# Design review: a minibinder against Hyperthermus butylicus QueE

The target is 7-carboxy-7-deazaguanine synthase (QueE) from Hyperthermus butylicus, or possibly one domain of it.

Target sequence: MSRSARRKTSALNTVLRVVEVFASIQGEGPFTGTYSVFVRLAGCNLRCPFCDTRYAWSLEAGKPLGVEELVEEIARYEPSLVVITGGEPLLQRHPLNSLVEGLESLGLRVQLETNGILPAPARDEQLWRVYHVVSPKDVPVRVPGAKLHPSWVDYARATGRAWFKFLVANEQHVREVAEYVAKLGIPRSRVYIMPLTPEKLDMKELLELHSRIASLAVKWRLNFSPRLHLLVQLP

The starting binder has 88 residues: SDEFKKRFEEVVRKMEELIRRYEETGDEKYLEEALRLAEEAVRLARESGDPELISEALNLLAIVLWLLGRFEEADRVLEEAMKIWEEH

Structure prediction before any mutation:
Amino acid sequence: MSRSARRKTSALNTVLRVVEVFASIQGEGPFTGTYSVFVRLAGCNLRCPFCDTRYAWSLEAGKPLGVEELVEEIARYEPSLVVITGGEPLLQRHPLNSLVEGLESLGLRVQLETNGILPAPARDEQLWRVYHVVSPKDVPVRVPGAKLHPSWVDYARATGRAWFKFLVANEQHVREVAEYVAKLGIPRSRVYIMPLTPEKLDMKELLELHSRIASLAVKWRLNFSPRLHLLVQLP
Amino acid sequence: SDEFKKRFEEVVRKMEELIRRYEETGDEKYLEEALRLAEEAVRLARESGDPELISEALNLLAIVLWLLGRFEEADRVLEEAMKIWEEH
Repeated sequence: MSRSARRKTSALNTVLRVVEVFASIQGEGPFTGTYSVFVRLAGCNLRCPFCDTRYAWSLEAGKPLGVEELVEEIARYEPSLVVITGGEPLLQRHPLNSLVEGLESLGLRVQLETNGILPAPARDEQLWRVYHVVSPKDVPVRVPGAKLHPSWVDYARATGRAWFKFLVANEQHVREVAEYVAKLGIPRSRVYIMPLTPEKLDMKELLELHSRIASLAVKWRLNFSPRLHLLVQLP
Repeated sequence: SDEFKKRFEEVVRKMEELIRRYEETGDEKYLEEALRLAEEAVRLARESGDPELISEALNLLAIVLWLLGRFEEADRVLEEAMKIWEEH
């Protein structure tokens, strides 16, 4: 099984550029409330104006960590869920697949967060078997170049392991999301709407926004995602 | 404008095929050709004058640069794409 060219690729695949590893509660999407370890990978292929993790945009923000070392560090937290996020984790796709393999060998459940610009996992990838929360940035908040790769819809249908999460501020945004997901054939059971929180809201305003968006989720028969970590003041 | 958009979409499709072949083979020549196509997409988008096409092309260029390990160039390209989006 020795392959010289693959050996060079394998060396690259065994190292990840990691901004931070920390324990908290998953505050968003289908696994809201789960005790989680977050692995924030460096690098992003977008510069969203509303990004709250701008410190992860550059690859230089991350430290190189070996995949085996990272698996051991994660395992010490005894997480119920490992959340891989970033920037955009799929920019480090090859070593990310190695990380997923290591985590799965320990029976750890993994969720990836992605902006969906890069393609969904292929069947022969370790990423095929994990959960994905896909956050397209082309609707209703239109970030240029942020086009959802169509393979994510196919992946969601084939596996049932992907959900789509959209930041919304008002009913017009919700209408745009509903039209978008209907056009793409994404079932409502896979769609979450989540409050687009301005940078400075006090707790009362944050709760009022949650209430409005949750009411819209009910009205439009979509799932609601809180930003629970903001409500309970966790990272 | 429809002609530019059709040409742009064809270039993007070919670029995505090359990235897929890189993923299958590990052969960086596919990424190098994808880079040429991404640069052509940027040129076509600039000639169209359409800010949305320009921003999309720059983001695609950044993806290819990132895959080639040219991270500082990718960051600068993404910053340009953001400026164009903010102005429009």

The site consists mostly of target loops, around Gly43 to Pro49, Ile117 to Asp124 and Arg142 to His149, with helices contributing Leu59, Glu60, Leu91, Arg93 and His94. All structures and binding outcomes here are predicted by a model, not measured.

Each mutant makes its swaps in the template, the best binder so far. Residues belong to the binder unless assigned to the target.

## Helices 3 and 4, with position 20 on helix 1

The first mutant combines p.Asp75Asn and p.Leu78Phe in helix 4. The starting binder cannot be placed reliably on the target, so neither old residue has known partners. The calculation is indifferent, rating both designs equally poorly. Removing a charge and adding a ring leaves the placement unresolved, and the template stays.

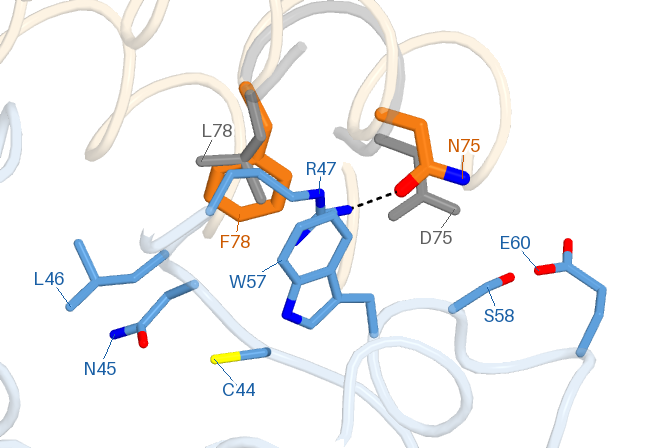
The swaps p.Leu78Phe and p.Asp75Asn, with old side chains in gray, new ones in orange and target residues, including Asn45 and Arg47, in blue. Throughout, dashed lines are the polar contacts of just the one model drawn; the discussion ignores those that don't recur across predictions.

In helix 3, p.Ala62Gly, p.Leu65Tyr and p.Trp66Phe also replace residues with unknown contacts. This mutant is neither favored nor disfavored and is dropped, with no dependable pose to interpret.

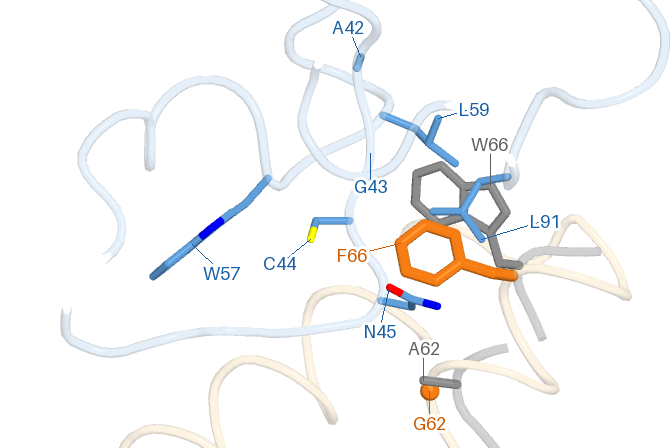
The swaps p.Trp66Phe and p.Ala62Gly, with target Gly43, Asn45, Leu59 and Leu91.

Still without a placement, p.Trp66Phe is next paired with p.Arg20Tyr in helix 1. The calculation favors the pair, which becomes the template. The pose remains uncertain, so contacts cannot explain the gain or assign it to either swap.

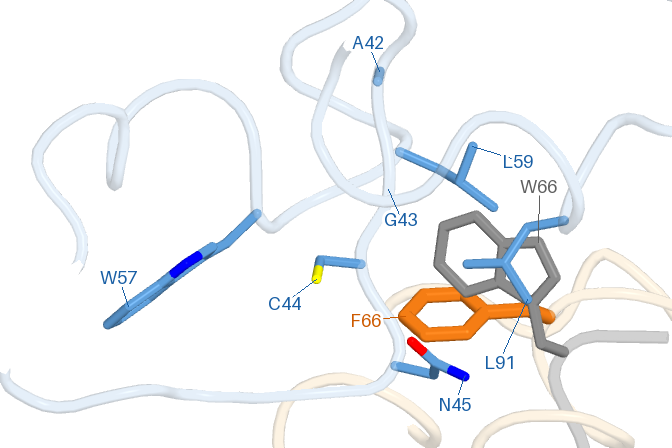
The swap p.Trp66Phe, with target Gly43, Trp57, Leu59 and Leu91.

The reversal p.Tyr20Arg comes with p.Asn59Leu in helix 3, again at positions without established partners. This mutant is disfavored and set aside. It gives up an amide capable of hydrogen bonding, but no reliable pose links that to the result.

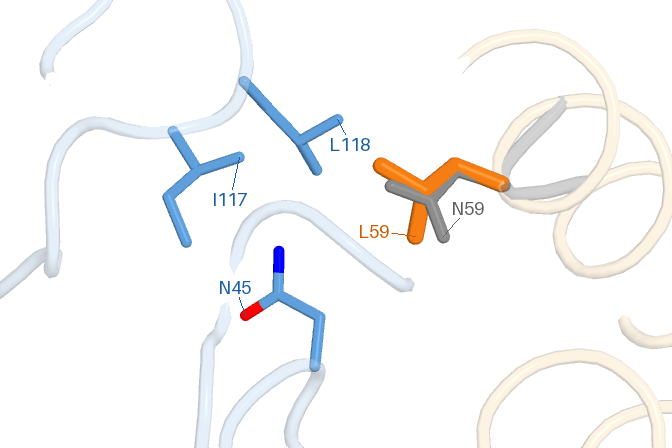
The swap p.Asn59Leu near target Asn45, Ile117 and Leu118, with the old binder laid onto the new pose.

The same p.Tyr20Arg then accompanies p.Glu56Asp, which shortens a helix 3 acid whose contacts are likewise unknown. Favored by the calculation, both swaps are kept. A pose now emerges in which Asp56 rests against target Gly145 and hydrogen-bonds to its backbone, while Arg20 has no consistent partner. That bond may help locate the binder.

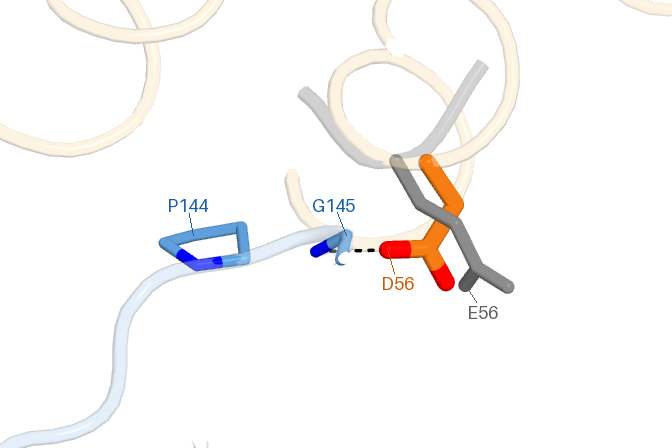
The swap p.Glu56Asp, with target Pro144 and Gly145.

## Position 82 and the target's Arg47 loop

The next mutant applies p.Asp56Glu to the residue bonded to target Gly145, and p.Met82Tyr to a helix 4 residue lying against target Arg47. It is favored and becomes the template. Tyr82 keeps the Arg47 contact, but Glu56 only grazes target Gly145 and Lys147, and Glu23 loses its packing against target His94. A ring may suit arginine's flat guanidinium group, though the contacts do not clearly explain the gain.

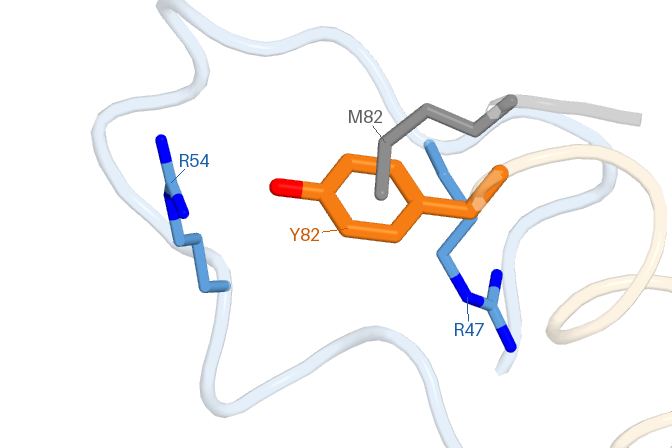
The swap p.Met82Tyr, with target Arg47 and Arg54.

The swaps p.Ile19Ala, p.Glu23Leu and p.Tyr82Met come together. In helix 1, Ile19 has no lasting target contact and Glu23 brushes target Arg93 and His94; Tyr82 meets target Arg47. The calculation strongly disfavors this mutant, so the template stands. The pose becomes unreliable, perhaps because the small alanine weakens the binder's own packing, but no swap is isolated.

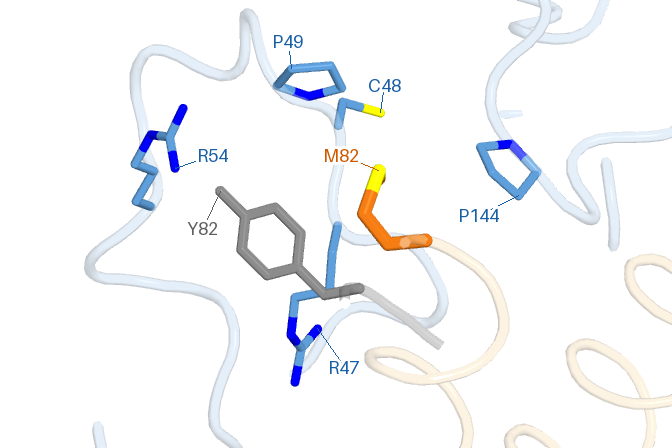
The swap p.Tyr82Met, with target Arg47, Pro49 and Pro144.

Another mutant joins p.Tyr82Met to p.Leu78Met, where the leucine sits against target Asn45 and Arg47. It is heavily disfavored and discarded. Again the placement is lost, suggesting that branched leucine may fit this loop better than flexible methionine.

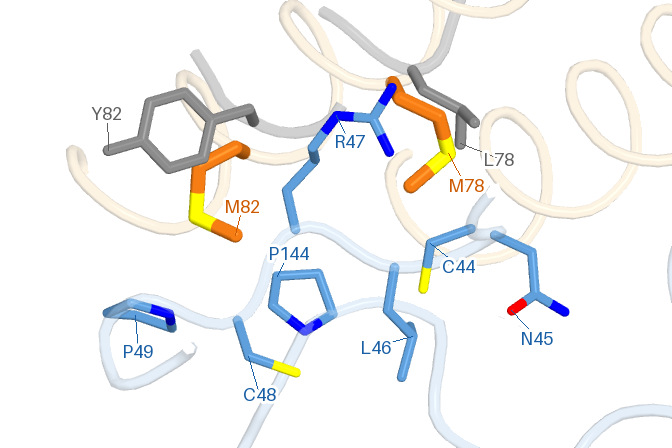
The swaps p.Leu78Met and p.Tyr82Met, with target Asn45, Arg47 and Pro49.

## Helix 1 near target His149, with swaps in helices 3 and 4

Here p.Tyr82Met, beside target Arg47, is combined with p.Glu16Leu, at an acid that just reaches target His149. The calculation favors this mutant, and both swaps carry forward. Leu16 finds no regular partner, while Met82 contacts target Arg47 and Trp57. Glu56 settles against target Pro144 and Gly145, and Asn59 bonds to that proline's backbone, although Ile63 leaves target Leu118. The gain may come from this rearrangement, and Tyr82 is evidently dispensable.

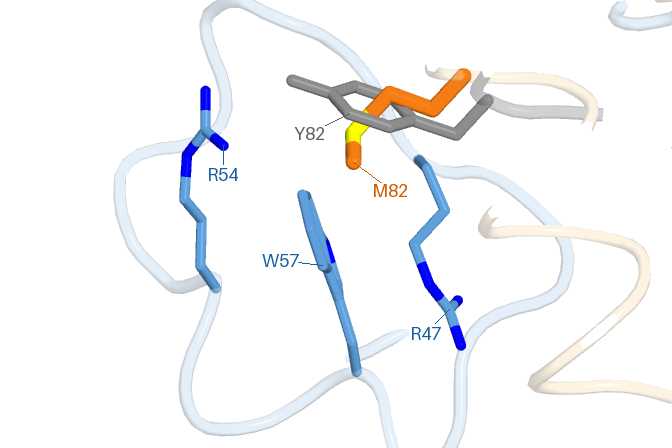
The swap p.Tyr82Met, with target Arg47, Arg54 and Trp57.

The swaps p.Arg13Glu and p.Leu16Tyr change two helix 1 residues that lack persistent target contacts. The result is favored and taken as the template. Glu13 stays unengaged, but Tyr16 hydrogen-bonds to the backbone of target Ile117 and lies against target Pro119 and His149. The binder shifts: Asn59 trades its bond to target Pro144 for one to the backbone of target Asn45, Ile63 regains target Leu118, and Glu56 loses its packing. Tyrosine plausibly helps by offering both a ring and a hydroxyl.

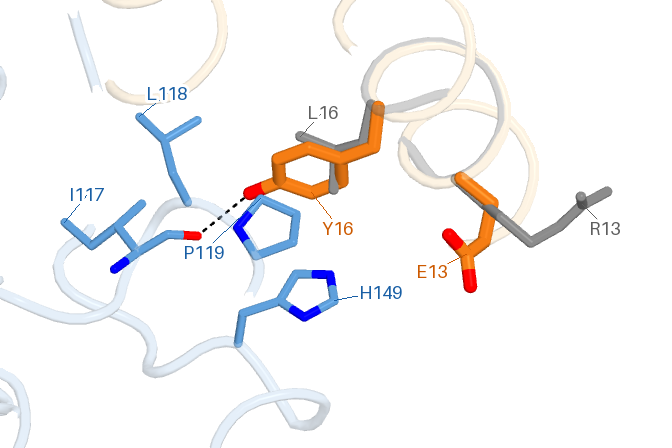
The swaps p.Leu16Tyr and p.Arg13Glu near target Ile117, Pro119 and His149, with the old binder laid onto the new pose.

Next, p.Glu13Arg and p.Tyr16Glu restore the starting residues, alongside p.Leu68Lys in helix 3. Of the old residues, only Tyr16 engages the target. The mutant is disfavored by the calculation and not kept. Glu16 merely skims target His149, and Arg13 and Lys68 add no stable contact, so losing the tyrosine is the likeliest cause.

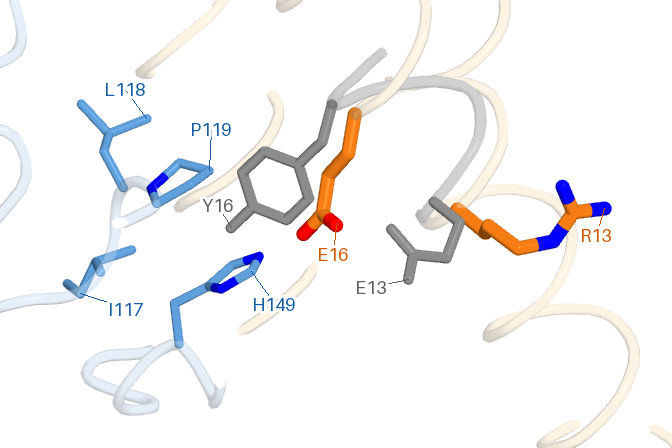
The swaps p.Tyr16Glu and p.Glu13Arg, with target Ile117, Pro119 and His149.

With p.Glu13Arg and p.Tyr16Glu again, p.Phe66Tyr alters a ring nestled among target Gly43, Leu59 and Leu91. Strongly disfavored, this mutant leaves the template unchanged. It has no trustworthy pose. Burying a hydroxyl in that nonpolar patch may compound the loss of Tyr16.

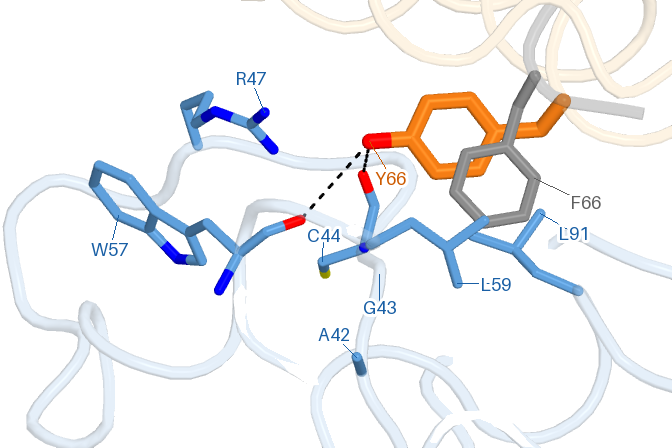
The swap p.Phe66Tyr, with target Gly43, Leu59 and Leu91.

The pair p.Glu13Arg and p.Tyr16Glu is also tried with p.Glu52Trp, at a helix 3 acid with no regular partner. The calculation disfavors it by a wide margin, and it is dropped. Trp52 reaches target Arg142 and Pro144, but Glu16 hardly meets target His149, Glu23 loses its packing against target Arg93, and Glu72 approaches the like-charged target Glu60. Those costs probably outweigh the added packing.

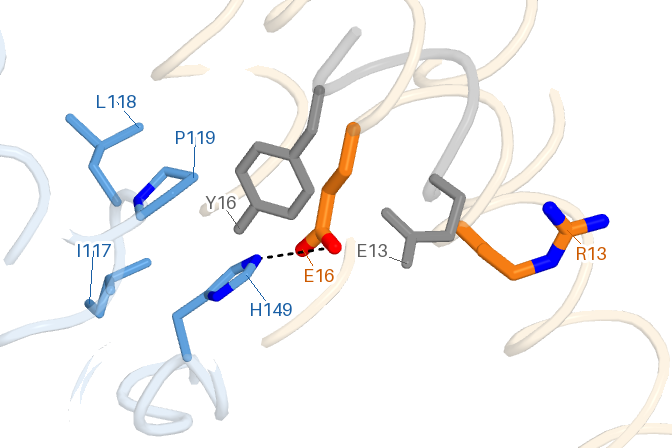
The swaps p.Tyr16Glu and p.Glu13Arg, with target Ile117, Leu118, Pro119 and His149.

## Helix 4 across the target's Pro49 and Pro144 loops

Alongside p.Glu13Arg and p.Tyr16Glu, p.Met82Trp enlarges a residue touching target Arg47 and Pro144. This mutant is slightly disfavored, and the template holds. Trp82 keeps both contacts, adds target Pro49 and bonds to the backbone of target Arg47, while Glu16 bonds to target His149. Trp85 loses its contact with target Pro49 and its bond to target Arg142. The new interactions may partly offset the missing tyrosine.

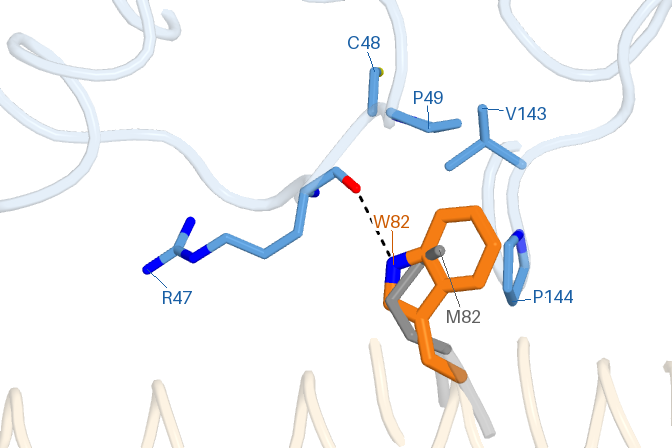
The swap p.Met82Trp, with target Arg47, Pro49 and Pro144.

With Tyr16 in place, p.Met82Trp joins p.Ala62Asn and p.Phe71Trp. Met82 touches target Arg47 and Pro144, Ala62 has no settled partner, and Phe71 leans on target Leu59. The calculation favors the combination, and all three are kept. Asn62 bonds to the backbone of target Asn45, Trp71 covers target Leu59 and Glu60, and Trp82 spans target Pro49, Val143 and Pro144, while Trp85 gives up Pro49. Broader rings and an added hydrogen bond may explain the gain, but their shares cannot be separated.

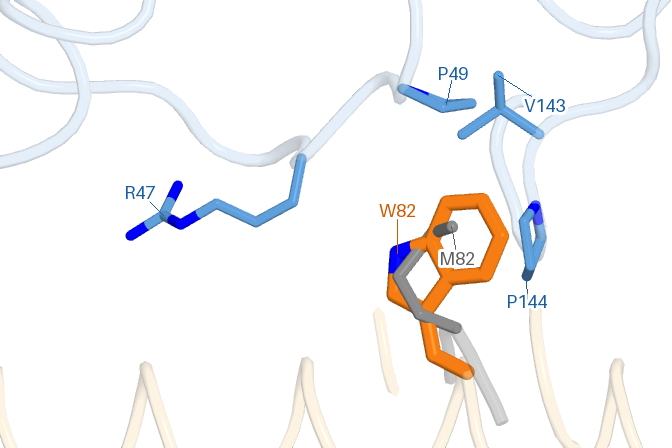
The swap p.Met82Trp, with target Arg47, Pro49, Val143 and Pro144.

## The whole interface

This last mutant is the best overall, strongly favored over the start, with a moderately confident predicted interface. It carries p.Arg13Glu, p.Glu16Tyr, p.Ala62Asn, p.Trp66Phe, p.Phe71Trp and p.Met82Trp.

Final sequence: SDEFKKRFEEVVEKMYELIRRYEETGDEKYLEEALRLAEEAVRLARESGDPELISEALNLLNIVLFLLGRWEEADRVLEEAWKIWEEH

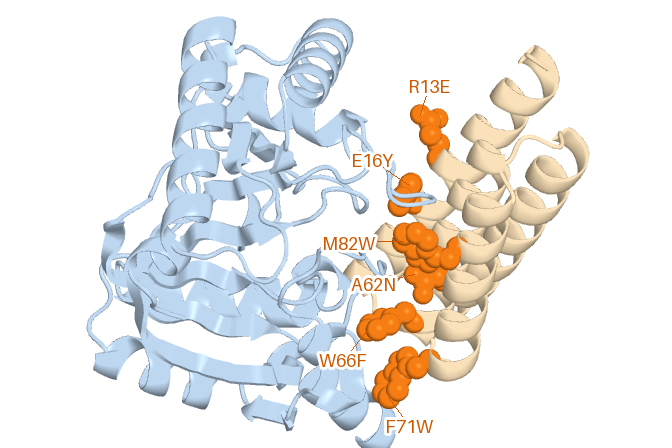
The final complex, with the target in pale blue, the binder in pale orange and side chains that differ from the start as orange spheres.

The predictions favor aromatic side chains across the site: Tyr16 at target Ile117, Pro119 and His149, Phe66 and Trp71 around target Leu59, and Trp82 and Trp85 around target Pro144. Between them, aliphatic Ile63 and Leu78 flank target Asn45, whose backbone bonds to the amides of Asn59 and Asn62. The acids Glu23, Glu52 and Asp75 form modelled salt bridges with target Arg93, Arg142 and Arg47, respectively.

The predictions disfavor mutants that trade Tyr16 for glutamate, especially with tyrosine at 66 or tryptophan at 52. They also disfavor those with leucine at 59, methionine at 78, or alanine at 19 plus leucine at 23. Each of these warnings rests on combined swaps.